# Redesigning a minibinder against EngB

The target is the bacterial probable GTP-binding protein EngB: MAEAINYNKVHFVASYGKASQIPPSTCPEVSFVGRSNVGKSSIMNKLFNRRSLVKVSSTPGKTANVNFFEADGVHFVDLPGYGFAQRSKAERDRWARLIGDFFDSERSFNLVVSLVDIRHDPSKLDLQMIDFLRENGFNFIVCLTKADKLSKSQQAKQAASIRKQIGVPADRLIVTSSESGLGIDKLKQAIVDFCLDVDDDIEEETPSC

The starting minibinder is: MTLAEEALRRLERLVDAESDEGVMLMFRFMHHFKDADDEGAQRRGLLRLLARVRAAEREFWSDPENRRRYGPR

Predicted structure:
């Protein structure tokens, strides 16, 4: 069976510095969030079968933008990471307004992928982002990054611990590594489930969180 | 002053003082509450947000170094 999305066709669409500049949604959207340096660009590049299509955007003083990529009628949205060390007052304010306005816009929001480093307890900022997504009814999953840095035994231990701290069902948490490709097939399946398997009348009560 | 105006004013001070929690609460404010009416359906959520802002203020300003570096002029 052919893959539902051909990630070899993923290409950059546009970069936006203000949510007001972003055109209305015309297709399913998957948004990626996480702390700066969590490995978001690496996971996205691995998902896309690319080396450097998605760029690291954590340089202080550099404008943080929302970047759109597309394949097969699905948009992949790269949101600037949270974590504000060495950022100016203006950069921090700009991040807050950009991200708040983005999530307040009328978009499809088929899936939000929240990235958390498997090696540590979730930061206060990770917990605040996940609480926000849950409290506002966004469809989201948690991808634990950098699993290649741990043994399989430690991966299982950390996944269980982090899942309990975050408070998500096991089927909403994926252990991943951009180095080995661990968990990328599960991530692709989640994208299919939220972006492509919603054509029918499925307006039943969603699972409660 | 409305609850939304009070929340924004407090959040601007936290962001100016380099509170990371303040930045996250500011984005949550911008998401849903920036245009909130005090008498609307958003009132309970806004009061809850404001309580989180006050807690973040207390934690941030409990540190003497933060008071020294970022305190009011």
């Amino acid at each position: 069976m052919a893959e539902a999305i051909n990630y070899n066709k993923v290409h950059f669409v546009a970069s936006y510095g203000k949510a007001s500049q972003i055109p209305p949604s015309t297709c399913p959207e998957v948004s990626f969030v996480g702390r700066s340096n969590v490995g978001k660009s690496s996971i996205m590049n691995k998902l896309f079968n690319r080396r450097s299509l998605v760029k690291v955007s954590s340089t202080p003083g550099k404008t943080a933008n929302v970047n759109f990529f597309e394949a097969d009628g699905v948009h992949f949205v790269d949101l600037p990471g949270y974590g504000f060390a060495q950022r100016s007052k203006a950069e921090r304010d700009r991040w807050a307004r950009l991200i708040g306005d983005f999530f307040d816009s009328e978009r499809s929001f088929n899936l939000v992928v929240s990235l958390v480093d498997i090696r540590h307890d979730p930061s206060k900022l990770d917990l605040q982002m996940i609480d926000f997504l849950r409290e506002n009814g966004f469809n989201f999953i948690v991808c634990l990054t950098k699993a290649d840095k741990l043994s399989k035994s430690q991966q299982a231990k950390q996944a269980a611990s982090i899942r309990k701290q975050i408070g998500v069902p096991a089927d909403r948490l994926i252990v991943t590594s951009s180095e080995s490709g661990l968990g990328i097939d599960k991530l692709k399946q989640a994208i299919v489930d939220f972006c492509l398997d919603v054509d029918d009348d499925i307006e039943e009560e969603t699972p409660s969180c | 002053m409305t609850l939304a105006e009070e929340a924004l004013r407090r959040l601007e001070r936290l962001v100016d003082a380099e509170s990371d929690e303040g930045v996250m609460l500011m984005f949550r404010f911008m998401h849903h509450f920036k245009d909130a009416d005090d008498e609307g359906a958003q009132r309970r959520g806004l009061l809850r947000l404001l309580a989180r802002v006050r807690a973040a203020e207390r934690e941030f300003w409990s540190d003497p170094e933060n008071r020294r570096r970022y305190g009011p002029r």

Every structure and effect on binding here is computed, not measured.

## E21Q/R52Q

Might the E21Q/R52Q design be expected to bind more poorly? Yes, far poorer binding is predicted. The binder's Q21 settles against EngB's K124 and Q128, which E21 only grazes, but Q52 gives up R52's salt bridge to the target's E135. That loss may outweigh the added packing. The starting sequence remains the working design.

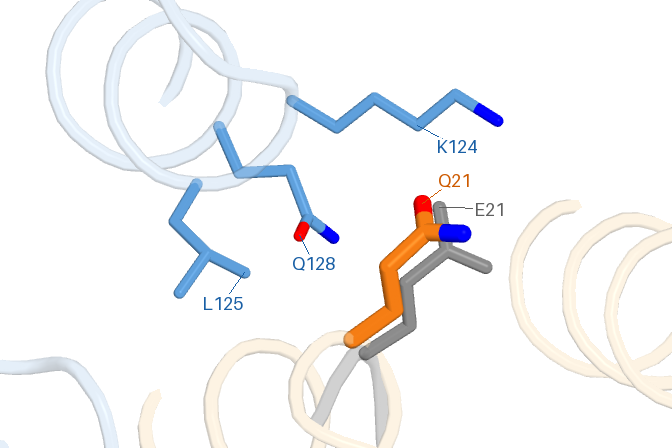
E21Q beside EngB's K124, L125 and Q128, with the old side chain gray, the new one orange and target residues blue. Each close-up shows one of several predicted models, with close polar atoms joined by dashes; a bond that most other predictions lack is treated as absent in the text.

## F27M/H32K

What does F27M/H32K do to binding? It strengthens predicted binding. Like F27, M27 lies against the target's W95, A96, I99, G100 and F132, though it misses M129. The binder's position 32 stays peripheral, brushing EngB's D104 and now N136. Flexible methionine may fit this hydrophobic patch more comfortably, but neither replacement is tested alone. Both enter the working design.

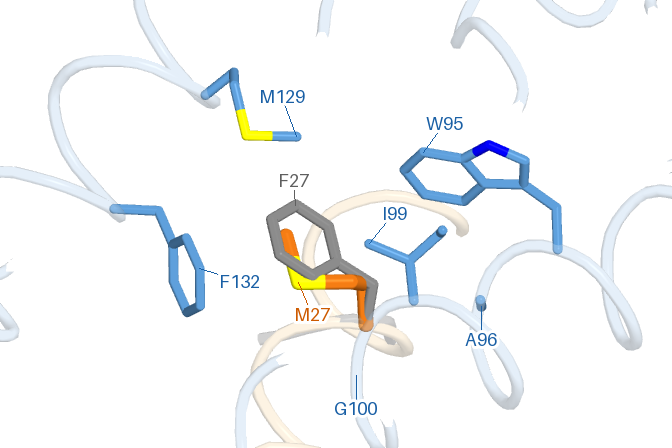
F27M among EngB's W95, A96, I99, G100, M129 and F132.

## M27S/H31F

Is M27S/H31F deleterious to binding? Yes, severely so in the prediction, and it is dropped. Of M27's target partners, small, polar S27 keeps only A96. H31 touches EngB's G100, F103, D104, F132 and N136 and hydrogen-bonds to F103's backbone, whereas F31 finds no lasting partner. Removing hydrophobic bulk at 27 plausibly unseats the binder's second helix.

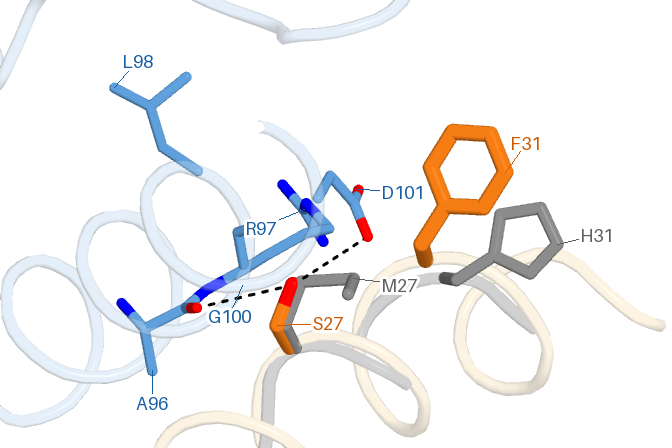
M27S/H31F near EngB's A96, R97, G100 and D101, with the old binder overlaid on the new pose.

## E21S/M26K/M30E

True or false: E21S/M26K/M30E would boost affinity. False; predicted affinity falls sharply, so the working design stands. There, E21 forms a salt bridge with EngB's K124, which S21 loses. Replacing the two methionines preserves packing on the target's A96 and R97 but introduces charges. K26 pairs with EngB's D93 yet sits near its K89, while E30 approaches its D101. Like-charge repulsion probably contributes.

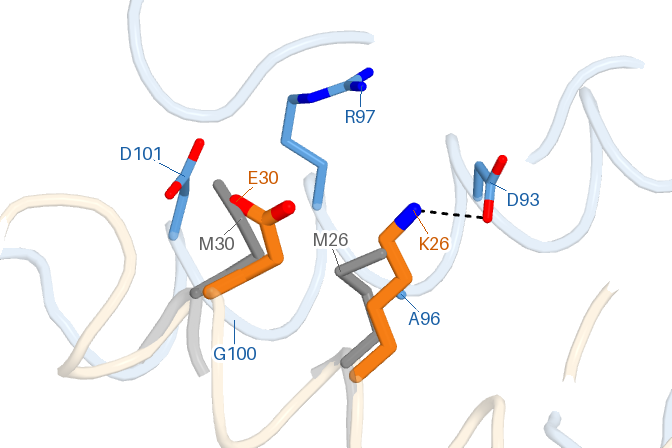
M26K/M30E facing EngB's D93, A96, R97, G100 and D101.

## V15K/D16E/M30A

Weaker or stronger: the binder with V15K/D16E/M30A? Weaker, as modelled, and it is not kept. In the first helix, K15 gains a salt bridge to EngB's D93 but loses V15's contacts with its R92. E16, like D16, pairs with the target's K89. Short A30 scarcely reaches EngB's R97 and G100, where M30 rests. The new bridge apparently cannot repay the lost packing.

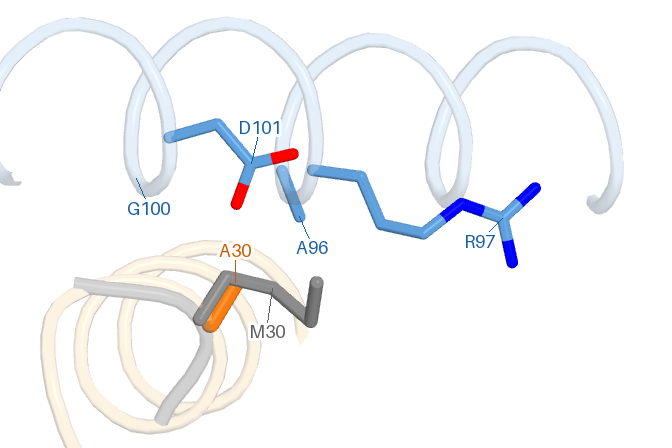
M30A opposite EngB's A96, R97, G100 and D101.

## E12P/E21Y

Might E12P/E21Y be expected to impair binding? Yes, much poorer binding is expected, and it is discarded. The replaced glutamates pair with EngB's R97 and K124. The new design cannot be placed reliably, so its contacts are unknown. Losing both charges could matter, and proline may distort the first helix.

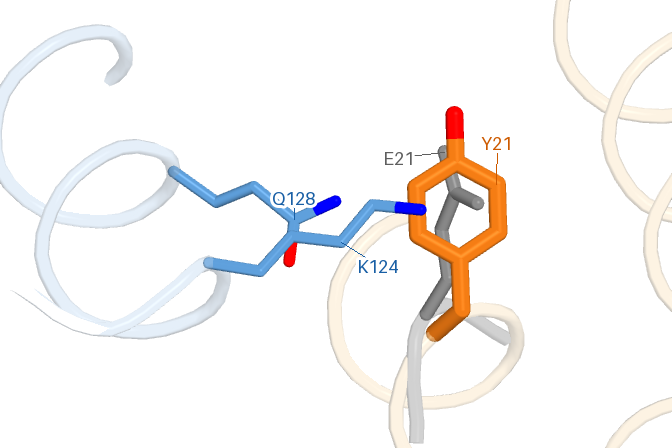
E21Y near EngB's K124 and Q128, with the variant overlaid on the earlier design's pose.

## M27F/H31F

What does M27F/H31F do to binding? Nothing notable; predicted binding holds steady, as does the working design. F27 adds the target's F103 and M129 to M27's contacts. F31 loses histidine's hydrogen bond and its packing on EngB's G100, but reaches its F138. Since F31 is tolerated here, serine looks the likelier cause of the M27S/H31F result.

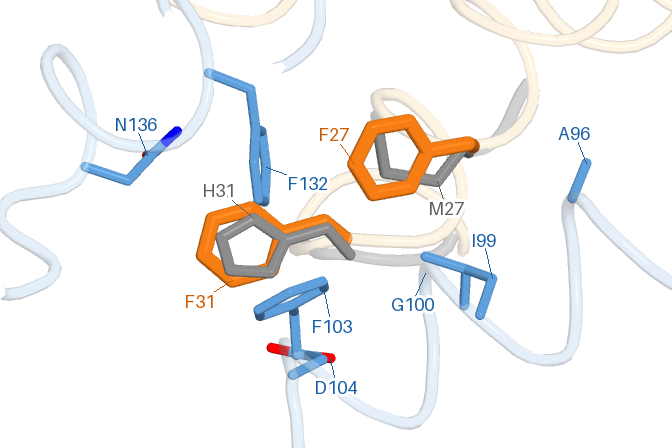
M27F/H31F against EngB's A96, I99, G100, F103, D104, F132 and N136.

## L8F/V23L

Is L8F/V23L deleterious? Yes, it is predicted to be highly deleterious and is set aside. L8 only skims EngB's R97, and F8 has no stable target contact. L23 keeps valine's target partners, F84, R92 and W95, but other contacts slip, including the binder's E12 bridge to EngB's R97. The longer leucine may crowd this site, although F8 could also be responsible.

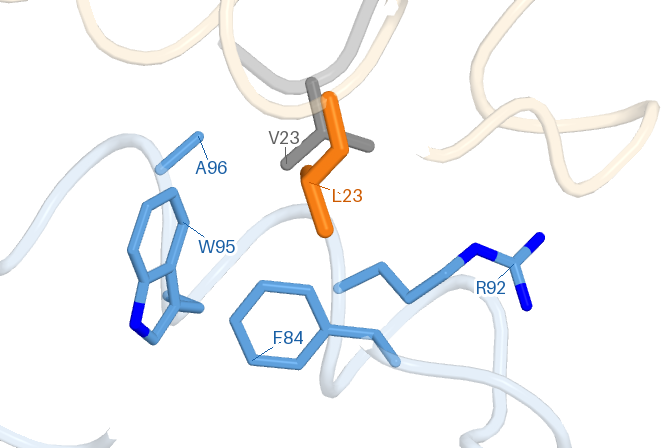
V23L beside EngB's F84, R92, W95 and A96.

## R28I/H31A

True or false: R28I/H31A would raise affinity. True, computed affinity goes up, and both replacements are carried forward. I28 still rests on EngB's F132 but lacks arginine's salt bridge to its E135. Of histidine's target partners, A31 retains only G100 and F132. Meanwhile, the binder's M27 and K32 gain packing on EngB's M129 and N136, respectively. Smaller side chains may let the helix settle closer.

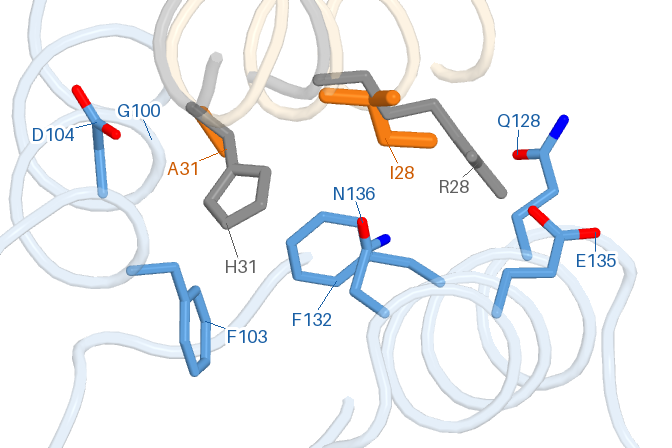
R28I/H31A near EngB's G100, F103, D104, F132, E135 and N136.

## E12Q/V23T/M26L

Weaker or stronger: the binder with E12Q/V23T/M26L? Stronger, by prediction, so all three join the working design. Q12 trades a salt bridge with EngB's R97 for hydrogen bonds to its D93 and R97; a neutral amide may suit these opposite charges. T23 and L26 keep their predecessors' contacts, and the binder's D20 takes over from E18 in pairing with the target's R92. No single replacement can be credited.

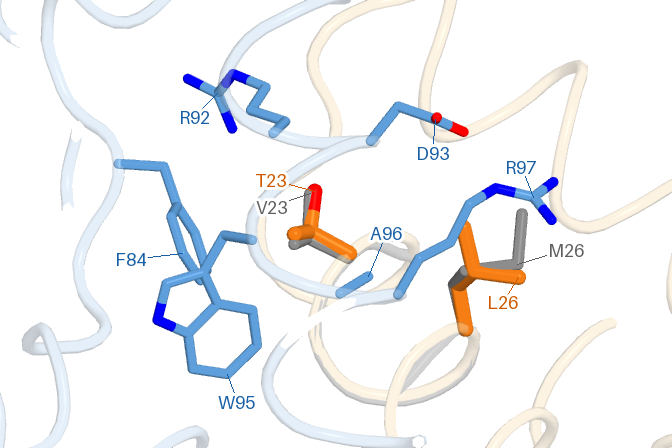
V23T/M26L alongside EngB's F84, R92, D93, W95, A96 and R97.

## E21P/M24L

Might the E21P/M24L design bind more poorly? Yes, far poorer binding is predicted, and neither replacement stays. E21 pairs with EngB's K124, while M24 nestles among its Y82, W95, L125, Q128 and M129. No trustworthy arrangement emerges for the new design. Proline might disturb the second helix, or branched leucine might fit the pocket badly.

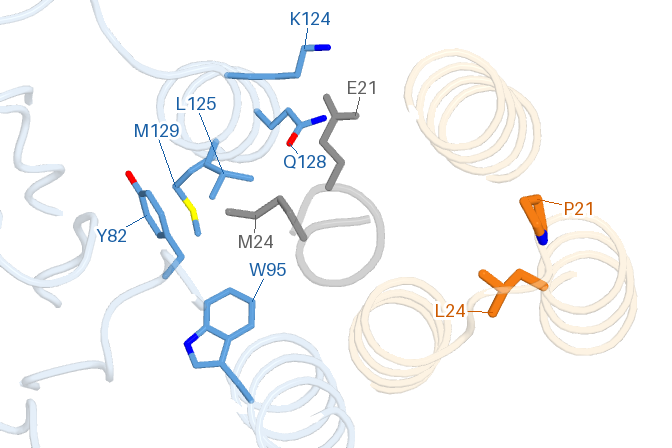
E21P/M24L overlaid on the earlier design's pose, near EngB's Y82, W95, K124, L125, Q128 and M129.

## V15E/R52Y

What does V15E/R52Y do to binding? It greatly weakens modelled binding and is rejected. V15 lies against EngB's R92 and D93; E15 pairs with the former but brings a like charge close to the latter. On the third helix, Y52 loses the bridge to the target's E135. The binder's Q12 also sheds its hydrogen bonds to EngB, so several polar losses may add up.

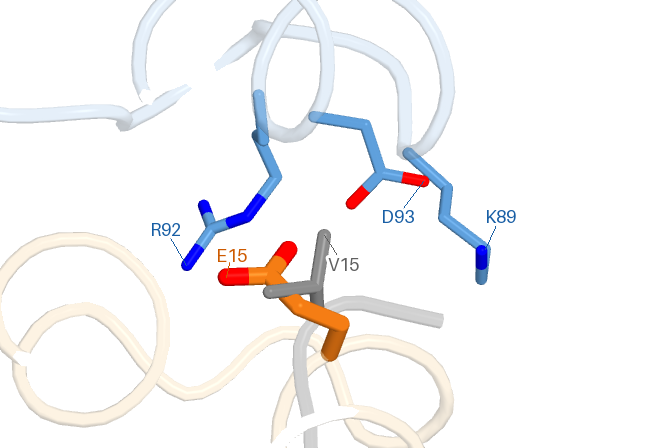
V15E beside EngB's K89, R92 and D93.

## D20H/R52N

Is D20H/R52N deleterious to binding? Yes, it is computed to be, leaving the working design unchanged. H20 preserves packing on EngB's F84 and L125 but not aspartate's salt bridge to its R92. N52 lets go of the target's E135. Either missing charge pair could explain the decline.

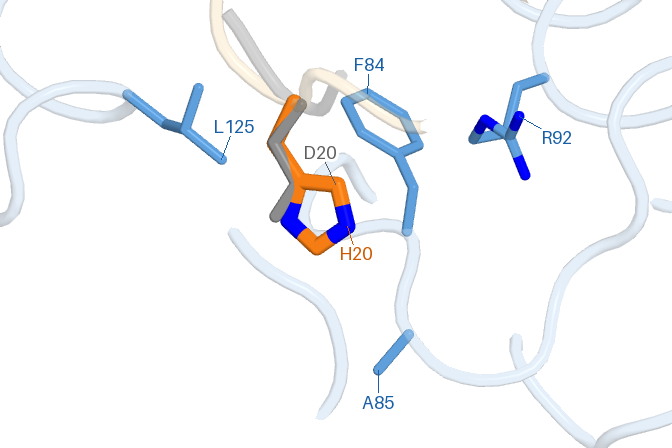
D20H next to EngB's F84, A85, R92 and L125.

## D20T/M24I/A31G

True or false: D20T/M24I/A31G would improve affinity. False; expected affinity drops steeply, and none is kept. T20 loses the bridge to EngB's R92 and merely brushes its F84 and L125. I24 no longer reaches the target's M129, and G31 gives up alanine's packing on its G100 and F132. Thinner packing is a likely cause, and glycine may also loosen the helix.

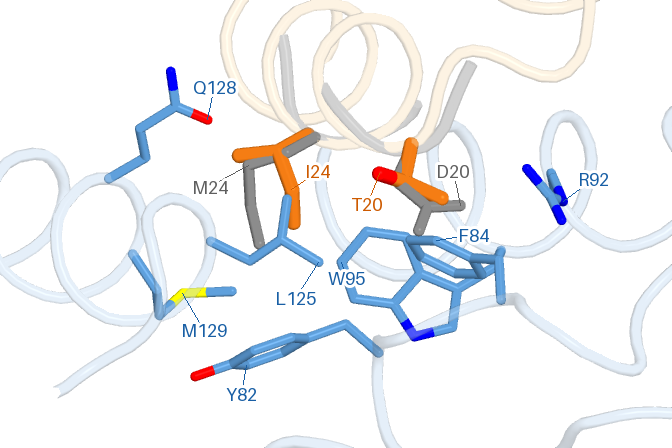
D20T/M24I among EngB's Y82, F84, R92, W95, L125, Q128 and M129.

## E21K/A31R

Weaker or stronger: the binder with E21K/A31R? Much weaker, the prediction says, so it is not adopted. K21 reverses a charge and loses the bridge to EngB's K124. R31 reaches well beyond alanine, pairing with the target's D104 and hydrogen-bonding to its F103 backbone, while the binder's M27 leaves EngB's M129. The charge reversal may outweigh arginine's gains, but the contacts cannot settle this.

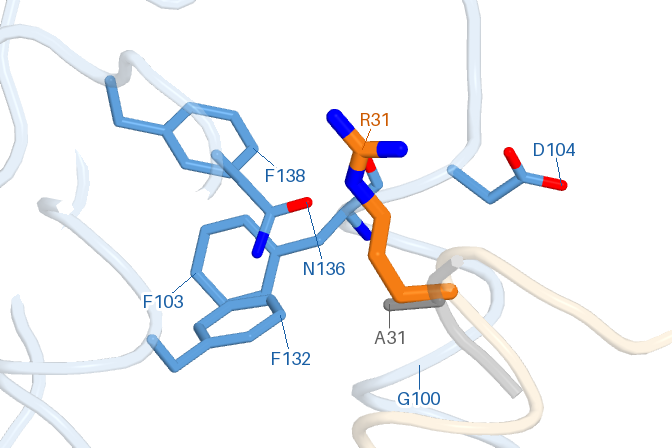
A31R facing EngB's G100, F103, D104, F132, N136 and F138.

## What EngB wants from a binder

The best design carries E12Q/V23T/M26L/F27M/R28I/H31A/H32K. Its interface is modelled with confidence, and it is predicted to bind far better than the start.

Its sequence is: MTLAEEALRRLQRLVDAESDEGTMLLMIFMAKFKDADDEGAQRRGLLRLLARVRAAEREFWSDPENRRRYGPR

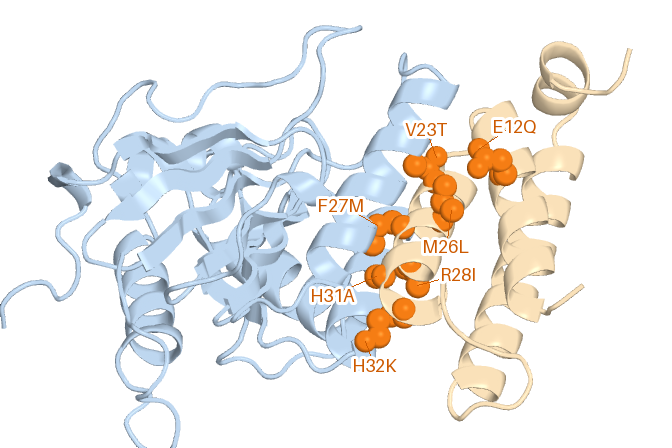
The final complex, with EngB pale blue, the binder pale orange and side chains that differ from the start as orange spheres.

The predictions favor a largely hydrophobic face on the binder's second helix. M24 and M27 meet the patch around EngB's W95 and M129, while M30 covers its R97 and G100. Compact T23 and A31 and nonpolar L26 and I28 complete the face, though phenylalanines at 27 and 31 are tolerated together in an earlier design.

Around this core, they favor complementary charges: the binder's D20, E21 and R52 pair with EngB's R92, K124 and E135, respectively. Every design replacing one of these three fares worse. Near the target's D93, uncharged Q12 and V15 are preferred.

Because replacements always come in groups, these preferences are inferences. The predictions discourage helical prolines, serine at 27, leucine at 23, replacing M24 or M30, and placing like charges together. Extra contacts alone do not ensure better predicted binding.